# Designing a minibinder against DNA recombination-mediator protein A

The target is DNA recombination-mediator protein A from Caudoviricetes.

Target sequence: MKRIALIGSRETPVEYYPLMHAMGKYFSGLGIMAYSGGAPGPDEEFLRYYNKAYTRVIIPYNGFNNHFTSQEGVFLWDNLSNQAKIKSIIKARSVTSYYSNCKPIVQKLFSRNSMQILGLECMDPVDAVFFYAPESKFGKVSGGTRVAVEIARNANIPTYNLLNKNVYDRFAQKLLGAPSLDHLFGNS

Starting binder: MLTFEEVKKKYGLPDDLTASQYFYLVVKAPDPEVRAVLLKEARKRYREEHPTPDEEFRLLMGD

Backbone model:
């Protein structure tokens, strides 16, 4: 595993943040390249202790959530190659039927989310996606995180939602020293 | 009002858990009342472990 996306919903409960910090430290220590959008919540929390040499944060405008192109690992979508931007738009449209009806900033956010999965040139897809977001009973991810997750799923890239108990437990038991705690609430 | 001591006794919680382990218990809590009690304890223990505030402290404390 060489490249991953670390993303999620701004509505993530704060009790998930310690695991996201631990996962970021773990992946960073392995030298894995992490893609993110720099948004508040999981985007930022996964990367809080990440080595910036192994991060690629793609922002829709300079200053987005205190991310600036002067910072290591921060990239402005507008400054990327025209070919990469066109590919990102095509991919965002492929999972968003109402793309043309969105305001320009929303279109840019969706297009930028494509690169979280496909890389800065849209030619280097990530090996896995780790995220937190609410999912409907039909498996639809809510909010802006949906675009990235659907692109990944359409490309047969593994996606791991920390909302899923099995995903959460696997990382929490490994990284938070919690294997002996799992039984305290009845293990059922 | 459910208290932390009642939760600790009911579930046999160990005395020496870290704040991160309390946040794990918040995620696993069986109902909203137990969750709220454990979240308050997680924040209390986090403050004890990090007496100098930082960015993570503010996020976890809800400040």
């Amino acid at each position: 595993m060489k490249r991953i996306a670390l993303i999620g919903s701004r509505e993530t409960p704060v009790e998930y943040y310690p695991l996201m910090h631990a996962m970021g430290k773990y992946f960073s220590g392995l030298g894995i390249m992490a893609y993110s959008g720099g948004a508040p919540g999981p985007d930022e929390e996964f990367l809080r202790y990440y080595n910036k040499a192994y991060t690629r944060v793609i922002i829709p405008y300079n200053g987005f959530n205190n991310h600036f192109t002067s910072q290591e690992g921060v990239f402005l979508w507008d400054n990327l190659s025209n070919q990469a931007k066109i590919k990102s738009i095509i991919k965002a449209r492929s999972v968003t039927s109402y793309y043309s009806n969105c305001k320009p900033i929303v279109q840019k956010l969706f297009s930028r989310n494509s690169m979280q999965i496909l890389g800065l040139e849209c030619m280097d897809p990530v090996d896995a996606v780790f995220f937190y977001a609410p999912e409907s009973k039909f498996g639809k991810v809510s909010g802006g995180t949906r675009v990235a997750v659907e692109i990944a799923r359409n490309a047969n890239i593994p996606t791991y939602n920390l909302l899923n108990k099995n995903v959460y437990d696997r990382f929490a038991q490994k990284l938070l020293g919690a294997p002996s705690l799992d039984h305290l609430f009845g293990n059922s | 009002m459910l208290t932390f001591e009642e939760v600790k006794k009911k579930y046999g919680l160990p005395d020496d858990l870290t704040a991160s382990q309390y946040f794990y218990l918040v995620v696993k809590a069986p109902d909203p009342e137990v969750r709220a009690v454990l979240l308050k304890e997680a924040r209390k223990r986090y403050r004890e472990e990090h007496p100098t505030p930082d960015e993570e402290f503010r996020l976890l404390m809800g400040d």

Nothing here is measured at the bench: all structures and effects on binding are computed predictions.

## 1. Q21M and A29L

The starting binder is our first template, the design a mutant is built on and compared with. Its Q21, in helix 2, hydrogen-bonds to the backbone of target G177 and rests against L181, while loop residue A29 grazes target F185. The mutant ranks lower and is dropped. It cannot be placed reliably on the target; methionine's inability to keep that hydrogen bond may contribute, but so may the bulkier leucine.

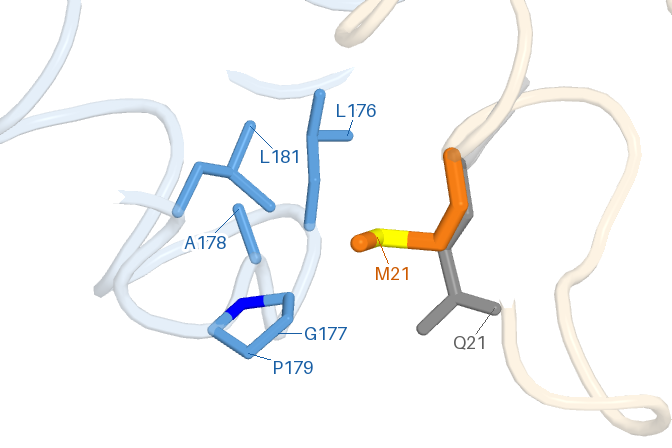
Q21M near target L176, G177, A178, P179 and L181, with the old side chain gray, the new one orange and target residues blue. The close-ups each come from a single predicted structure, whose polar contacts are dashed; the description keeps to bonds found in a majority of the models.

## 2. K28Q and F57R

Binder K28, in helix 2, forms a salt bridge with target D169 and touches F185, but sits close to the target's positive K165. F57, in helix 4, makes no lasting contact. This mutant is a better predicted binder and becomes the template. Q28 hydrogen-bonds to D169 and still touches F185, R57 stays unengaged, and binder E55 gains a salt bridge to target R48. Relief of charge repulsion is plausible, though the substitutions cannot be credited separately.

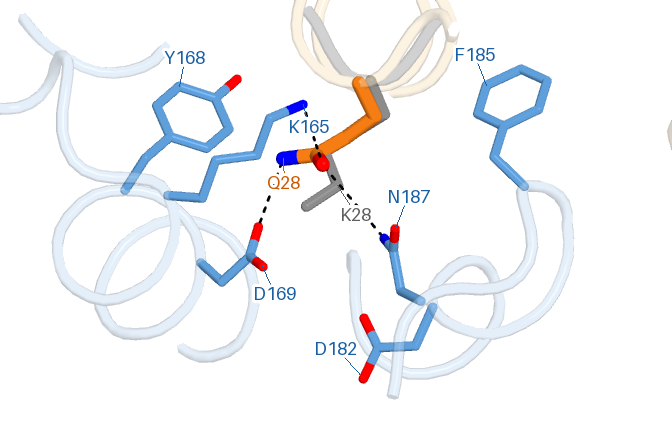
K28Q with target K165, Y168, D169, D182, F185 and N187.

## 3. Y11W and E56Y

In helix 1, binder Y11 leans on target F185; in helix 4, E56 hydrogen-bonds to target H21 and Y49. Computed binding goes down, and the template stays. With no trustworthy pose, I can only suspect the lost carboxylate, the larger rings, or both.

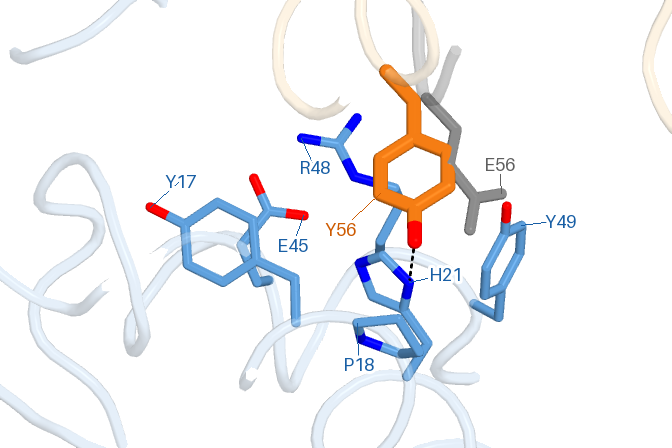
E56Y with target Y17, P18, H21, E45, R48 and Y49.

## 4. S20A and E55G

Binder S20, in helix 2, brushes target P18 and L176, and E55 pairs with target R48. The ranking is essentially unchanged, so neither substitution is kept. The salt bridge disappears, while binder Q21 gains a hydrogen bond to the backbone of target L176. Either the bridge matters little or other changes offset its loss.

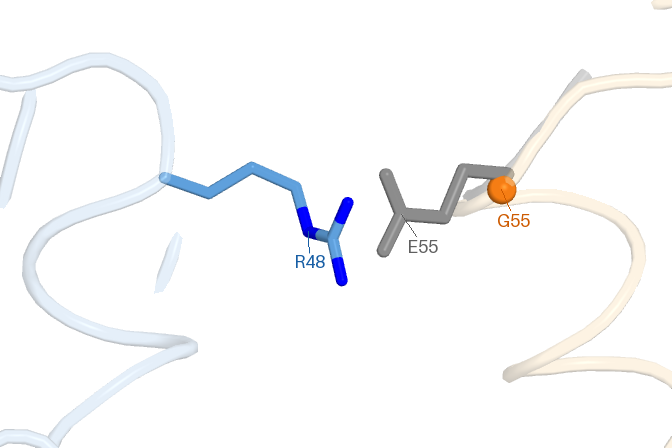
E55G with target R48.

## 5. Y11L and L39Y

Binder Y11 contacts target F185, and L39, in helix 3, only skims target V14 and E15. Together the substitutions are expected to hurt, and are discarded. The mutant's placement is uncertain, leaving open whether the smaller residue at 11 or the ring at 39 is responsible.

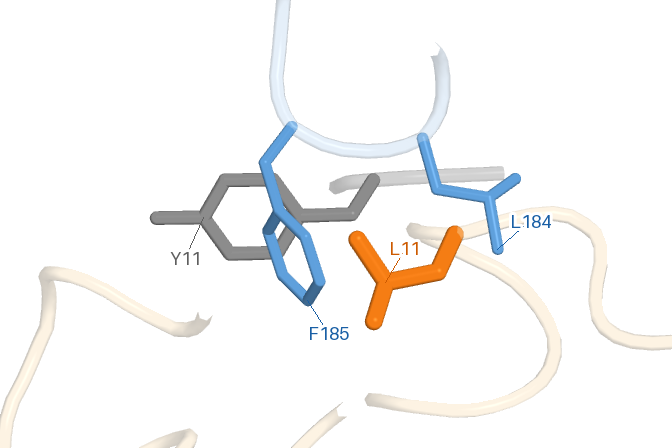
Y11L with target L184 and F185.

## 6. V26D

Binder V26, in helix 2, lies against target E15. The mutant is a far poorer predicted binder, and valine stays. No dependable pose emerges, but aspartate would put a negative charge beside a glutamate and remove a nonpolar contact, which likely explains the drop.

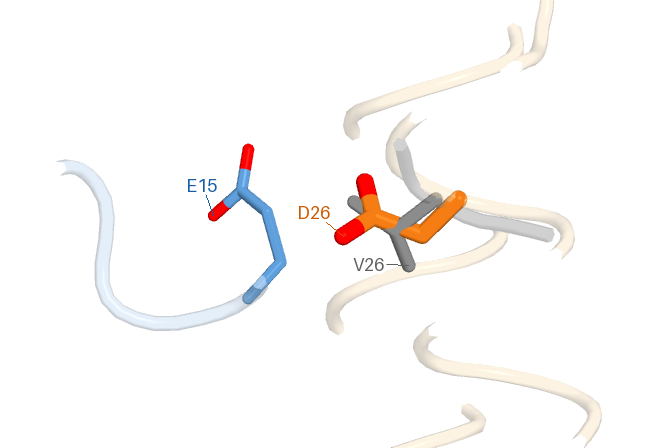
V26D laid onto the template's pose, with target E15.

## 7. Y11Q and L39M

Again the binder positions are Y11, against target F185, and L39, at the edge of target V14 and E15. The pair is predicted to boost binding and is carried forward. Q11 still touches F185, M39 settles against E15, and binder A29 now contacts F185 more fully. Flexible methionine may reach E15 better than leucine does, although either substitution could account for the gain.

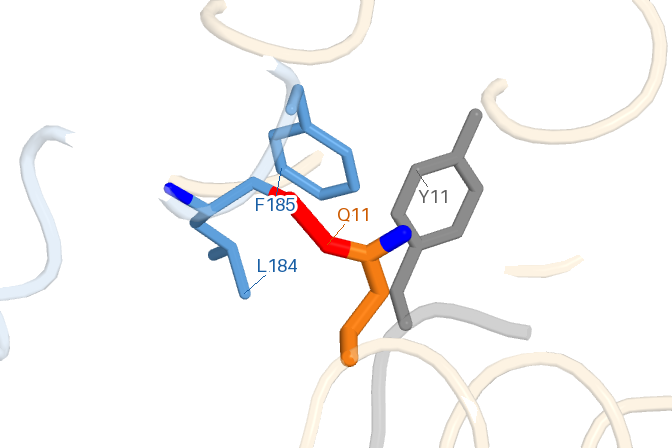
Y11Q with target L184 and F185.

## 8. F23N and L38Y

Binder F23, in helix 2, covers target E15 and P18, and L38, in helix 3, meets target F185. Computed binding falls sharply, so the template is retained. The model finds no convincing arrangement. Asparagine gives up a broad nonpolar surface and tyrosine may crowd its site, but their effects are not separable.

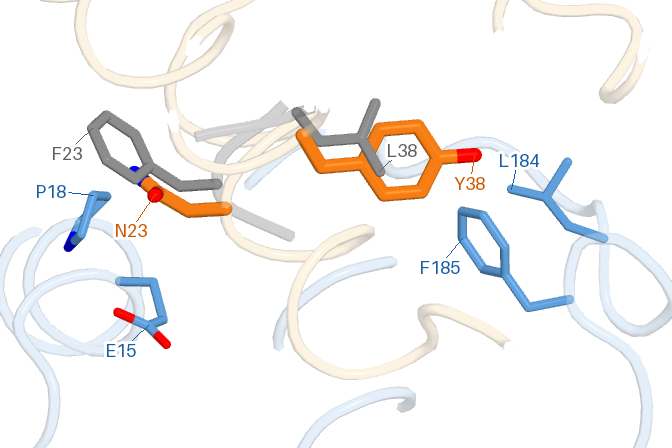
F23N and L38Y laid onto the template's pose, with target E15, P18, L184 and F185.

## 9. Y24A

The ring of binder Y24, in helix 2, lies against target Y168 and A172. The alanine mutant ranks far higher and takes over as the template. A24 still touches Y168, and its neighbors change partners. Binder L25 trades target F185 for P179, while Q28 gives up its hydrogen bond to D169 and bonds to the backbone of target P179 and L181. Removing the ring probably lets this target loop settle closer to helix 2, so even a side chain that makes contacts can be in the way.

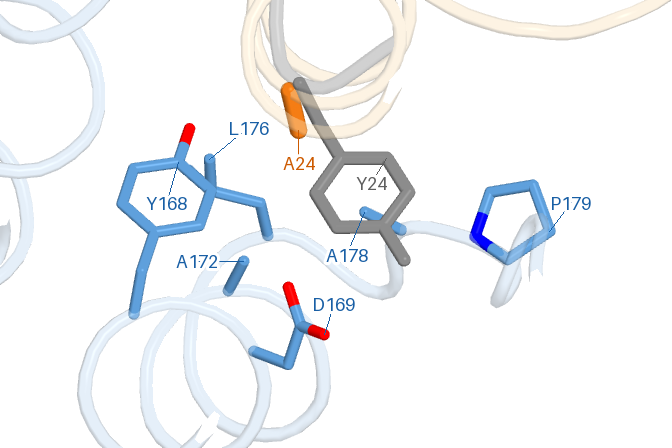
Y24A with target Y168, D169, A172, L176, A178 and P179.

## 10. L25V

Binder L25 now nestles against target P179 and L181. Predicted binding holds about level, and leucine is retained. V25 touches L181 and F185 instead. Binder Q28 loses its hydrogen bonds to the loop backbone but contacts target K165, and binder R35 forms a salt bridge with target E15. The gains and losses seem to balance.

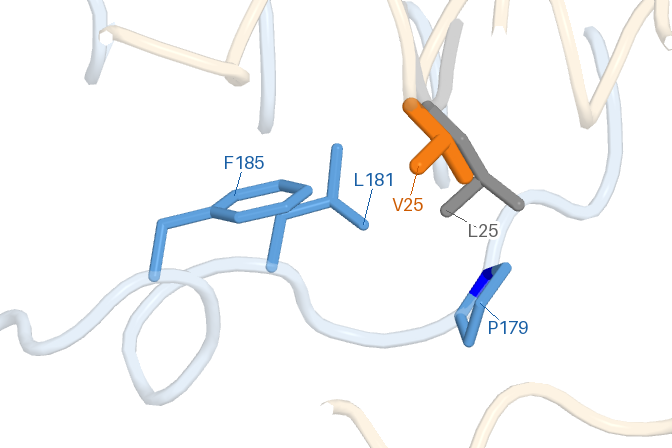
L25V with target P179, L181 and F185.

## 11. V27I

Binder V27, in helix 2, fits among target E15, Y16 and Y168, and its backbone hydrogen-bonds to K165. The substitution is predicted to diminish binding and is not adopted. I27 touches the same side chains, but the backbone bond goes, as do the contacts of binder L25 with target P179 and binder V34 with target F185. The extra carbon may nudge the helix out of a snug site.

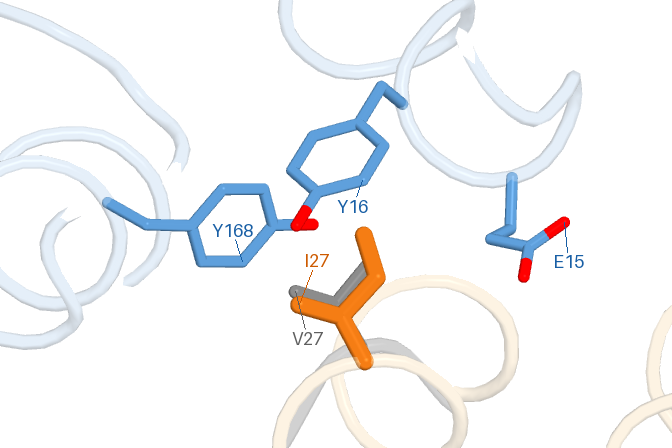
V27I with target E15, Y16 and Y168.

## 12. M39Q

Binder M39 rests along target E15. This mutant ranks much lower, so methionine remains. Q39 does hydrogen-bond to E15, but the original packing is lost, along with the contact between binder L25 and target P179. Nonpolar contact appears to be worth more here than a hydrogen bond that water could also supply.

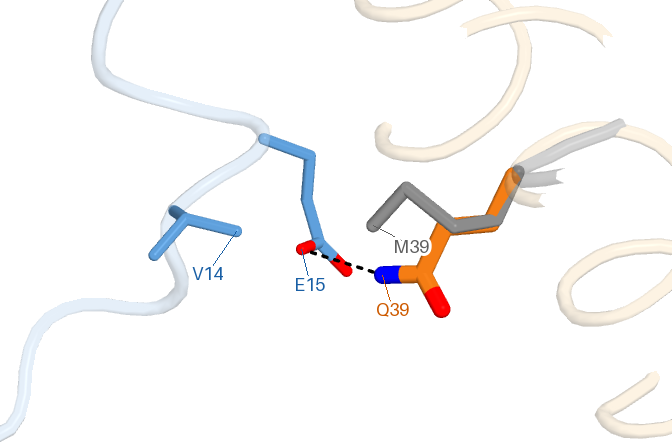
M39Q with target V14 and E15.

## 13. V27M and M39R

Both binder residues touch target E15, and V27 also meets Y16, Y168 and K165. The combination is expected to hurt badly and is set aside. It yields no reliable pose, even though arginine could in principle pair with E15. That fits the earlier losses from enlarging 27 and making 39 polar, without showing which dominates.

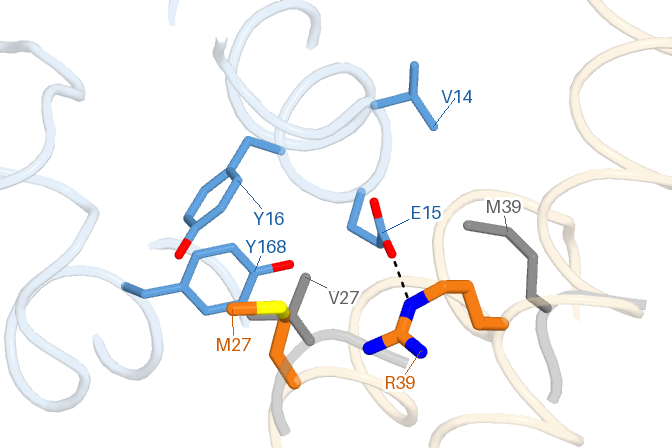
V27M and M39R with target V14, E15, Y16 and Y168.

## 14. R43L

Binder R43, in helix 3, makes only glancing contact with target V14. Computed binding goes down steeply, and arginine stays. L43 has no persistent target partner, and binder E56 loses its hydrogen bond and packing with target H21. The local contacts do not explain so large an effect; perhaps R43 helps position helix 4.

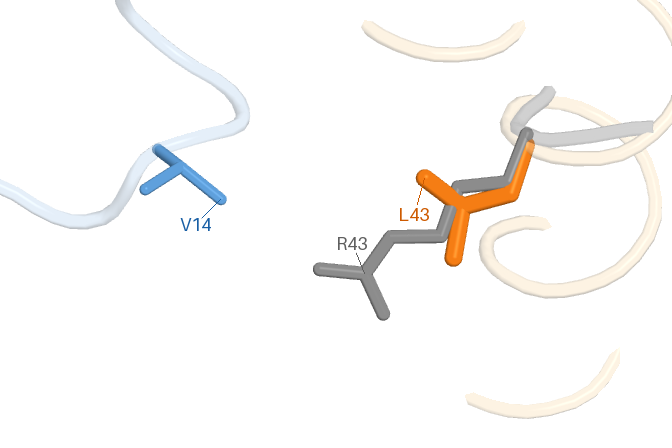
R43L with target V14.

## 15. L59Q

In helix 4, binder L59 lightly brushes target V14, E45 and R48. The mutant is a poorer predicted binder, leaving the template as it is. Q59 gains a hydrogen bond to R48, so the contacts offer no clear reason for the decline. Leucine may support the helix better.

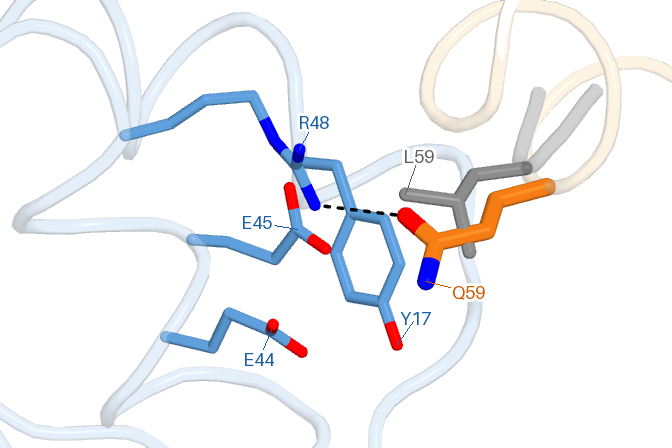
L59Q with target Y17, E44, E45 and R48.

## 16. A29V

Binder A29, just after helix 2, now sits at the fringe of target K165 and L181. The mutant ranks lower and is not kept. V29 reaches target F185, but binder V34 loses that contact and Q28 loses its hydrogen bonds to the backbone of target P179 and L181. Added bulk probably disturbs the seating of the target loop.

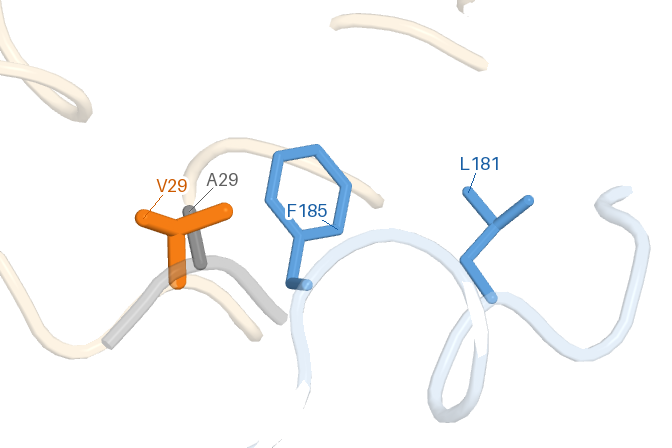
A29V with target L181 and F185.

## What this target wants

The best design is the template from mutant 9, which carries Y11Q, Y24A, K28Q, L39M and F57R. It ranks far above the start, and its interface is predicted with confidence.

Final binder: MLTFEEVKKKQGLPDDLTASQYFALVVQAPDPEVRAVLMKEARKRYREEHPTPDEERRLLMGD

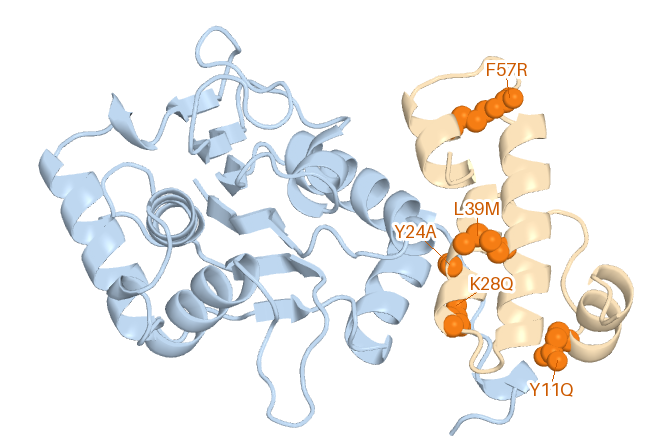
The final complex, with the target pale blue, the binder pale orange and side chains that differ from the start as orange spheres.

The predictions favor an interface centered on binder helix 2, with compact side chains facing target Y168: alanine at 24 and valine at 27. Around target E15 and P18, they favor nonpolar surface from binder F23, V26 and M39. Binder Q21 and Q28 supply neutral hydrogen bonds to the backbone of the target's 176–181 stretch, while position 25 accepts leucine or valine against target L181.

At the edges, binder Q11 and V34 meet target L184 and F185. In helix 4, E56 hydrogen-bonds to target H21 and Y49, and L60 covers target Y17 and P18. Binder R43 and L59 are worth keeping despite their light contacts, whereas E55 looks more negotiable.

The predictions argue against extra bulk at binder positions 24, 27 and 29, a negative charge at 26, and trading the packing at 39 for a hydrogen bond.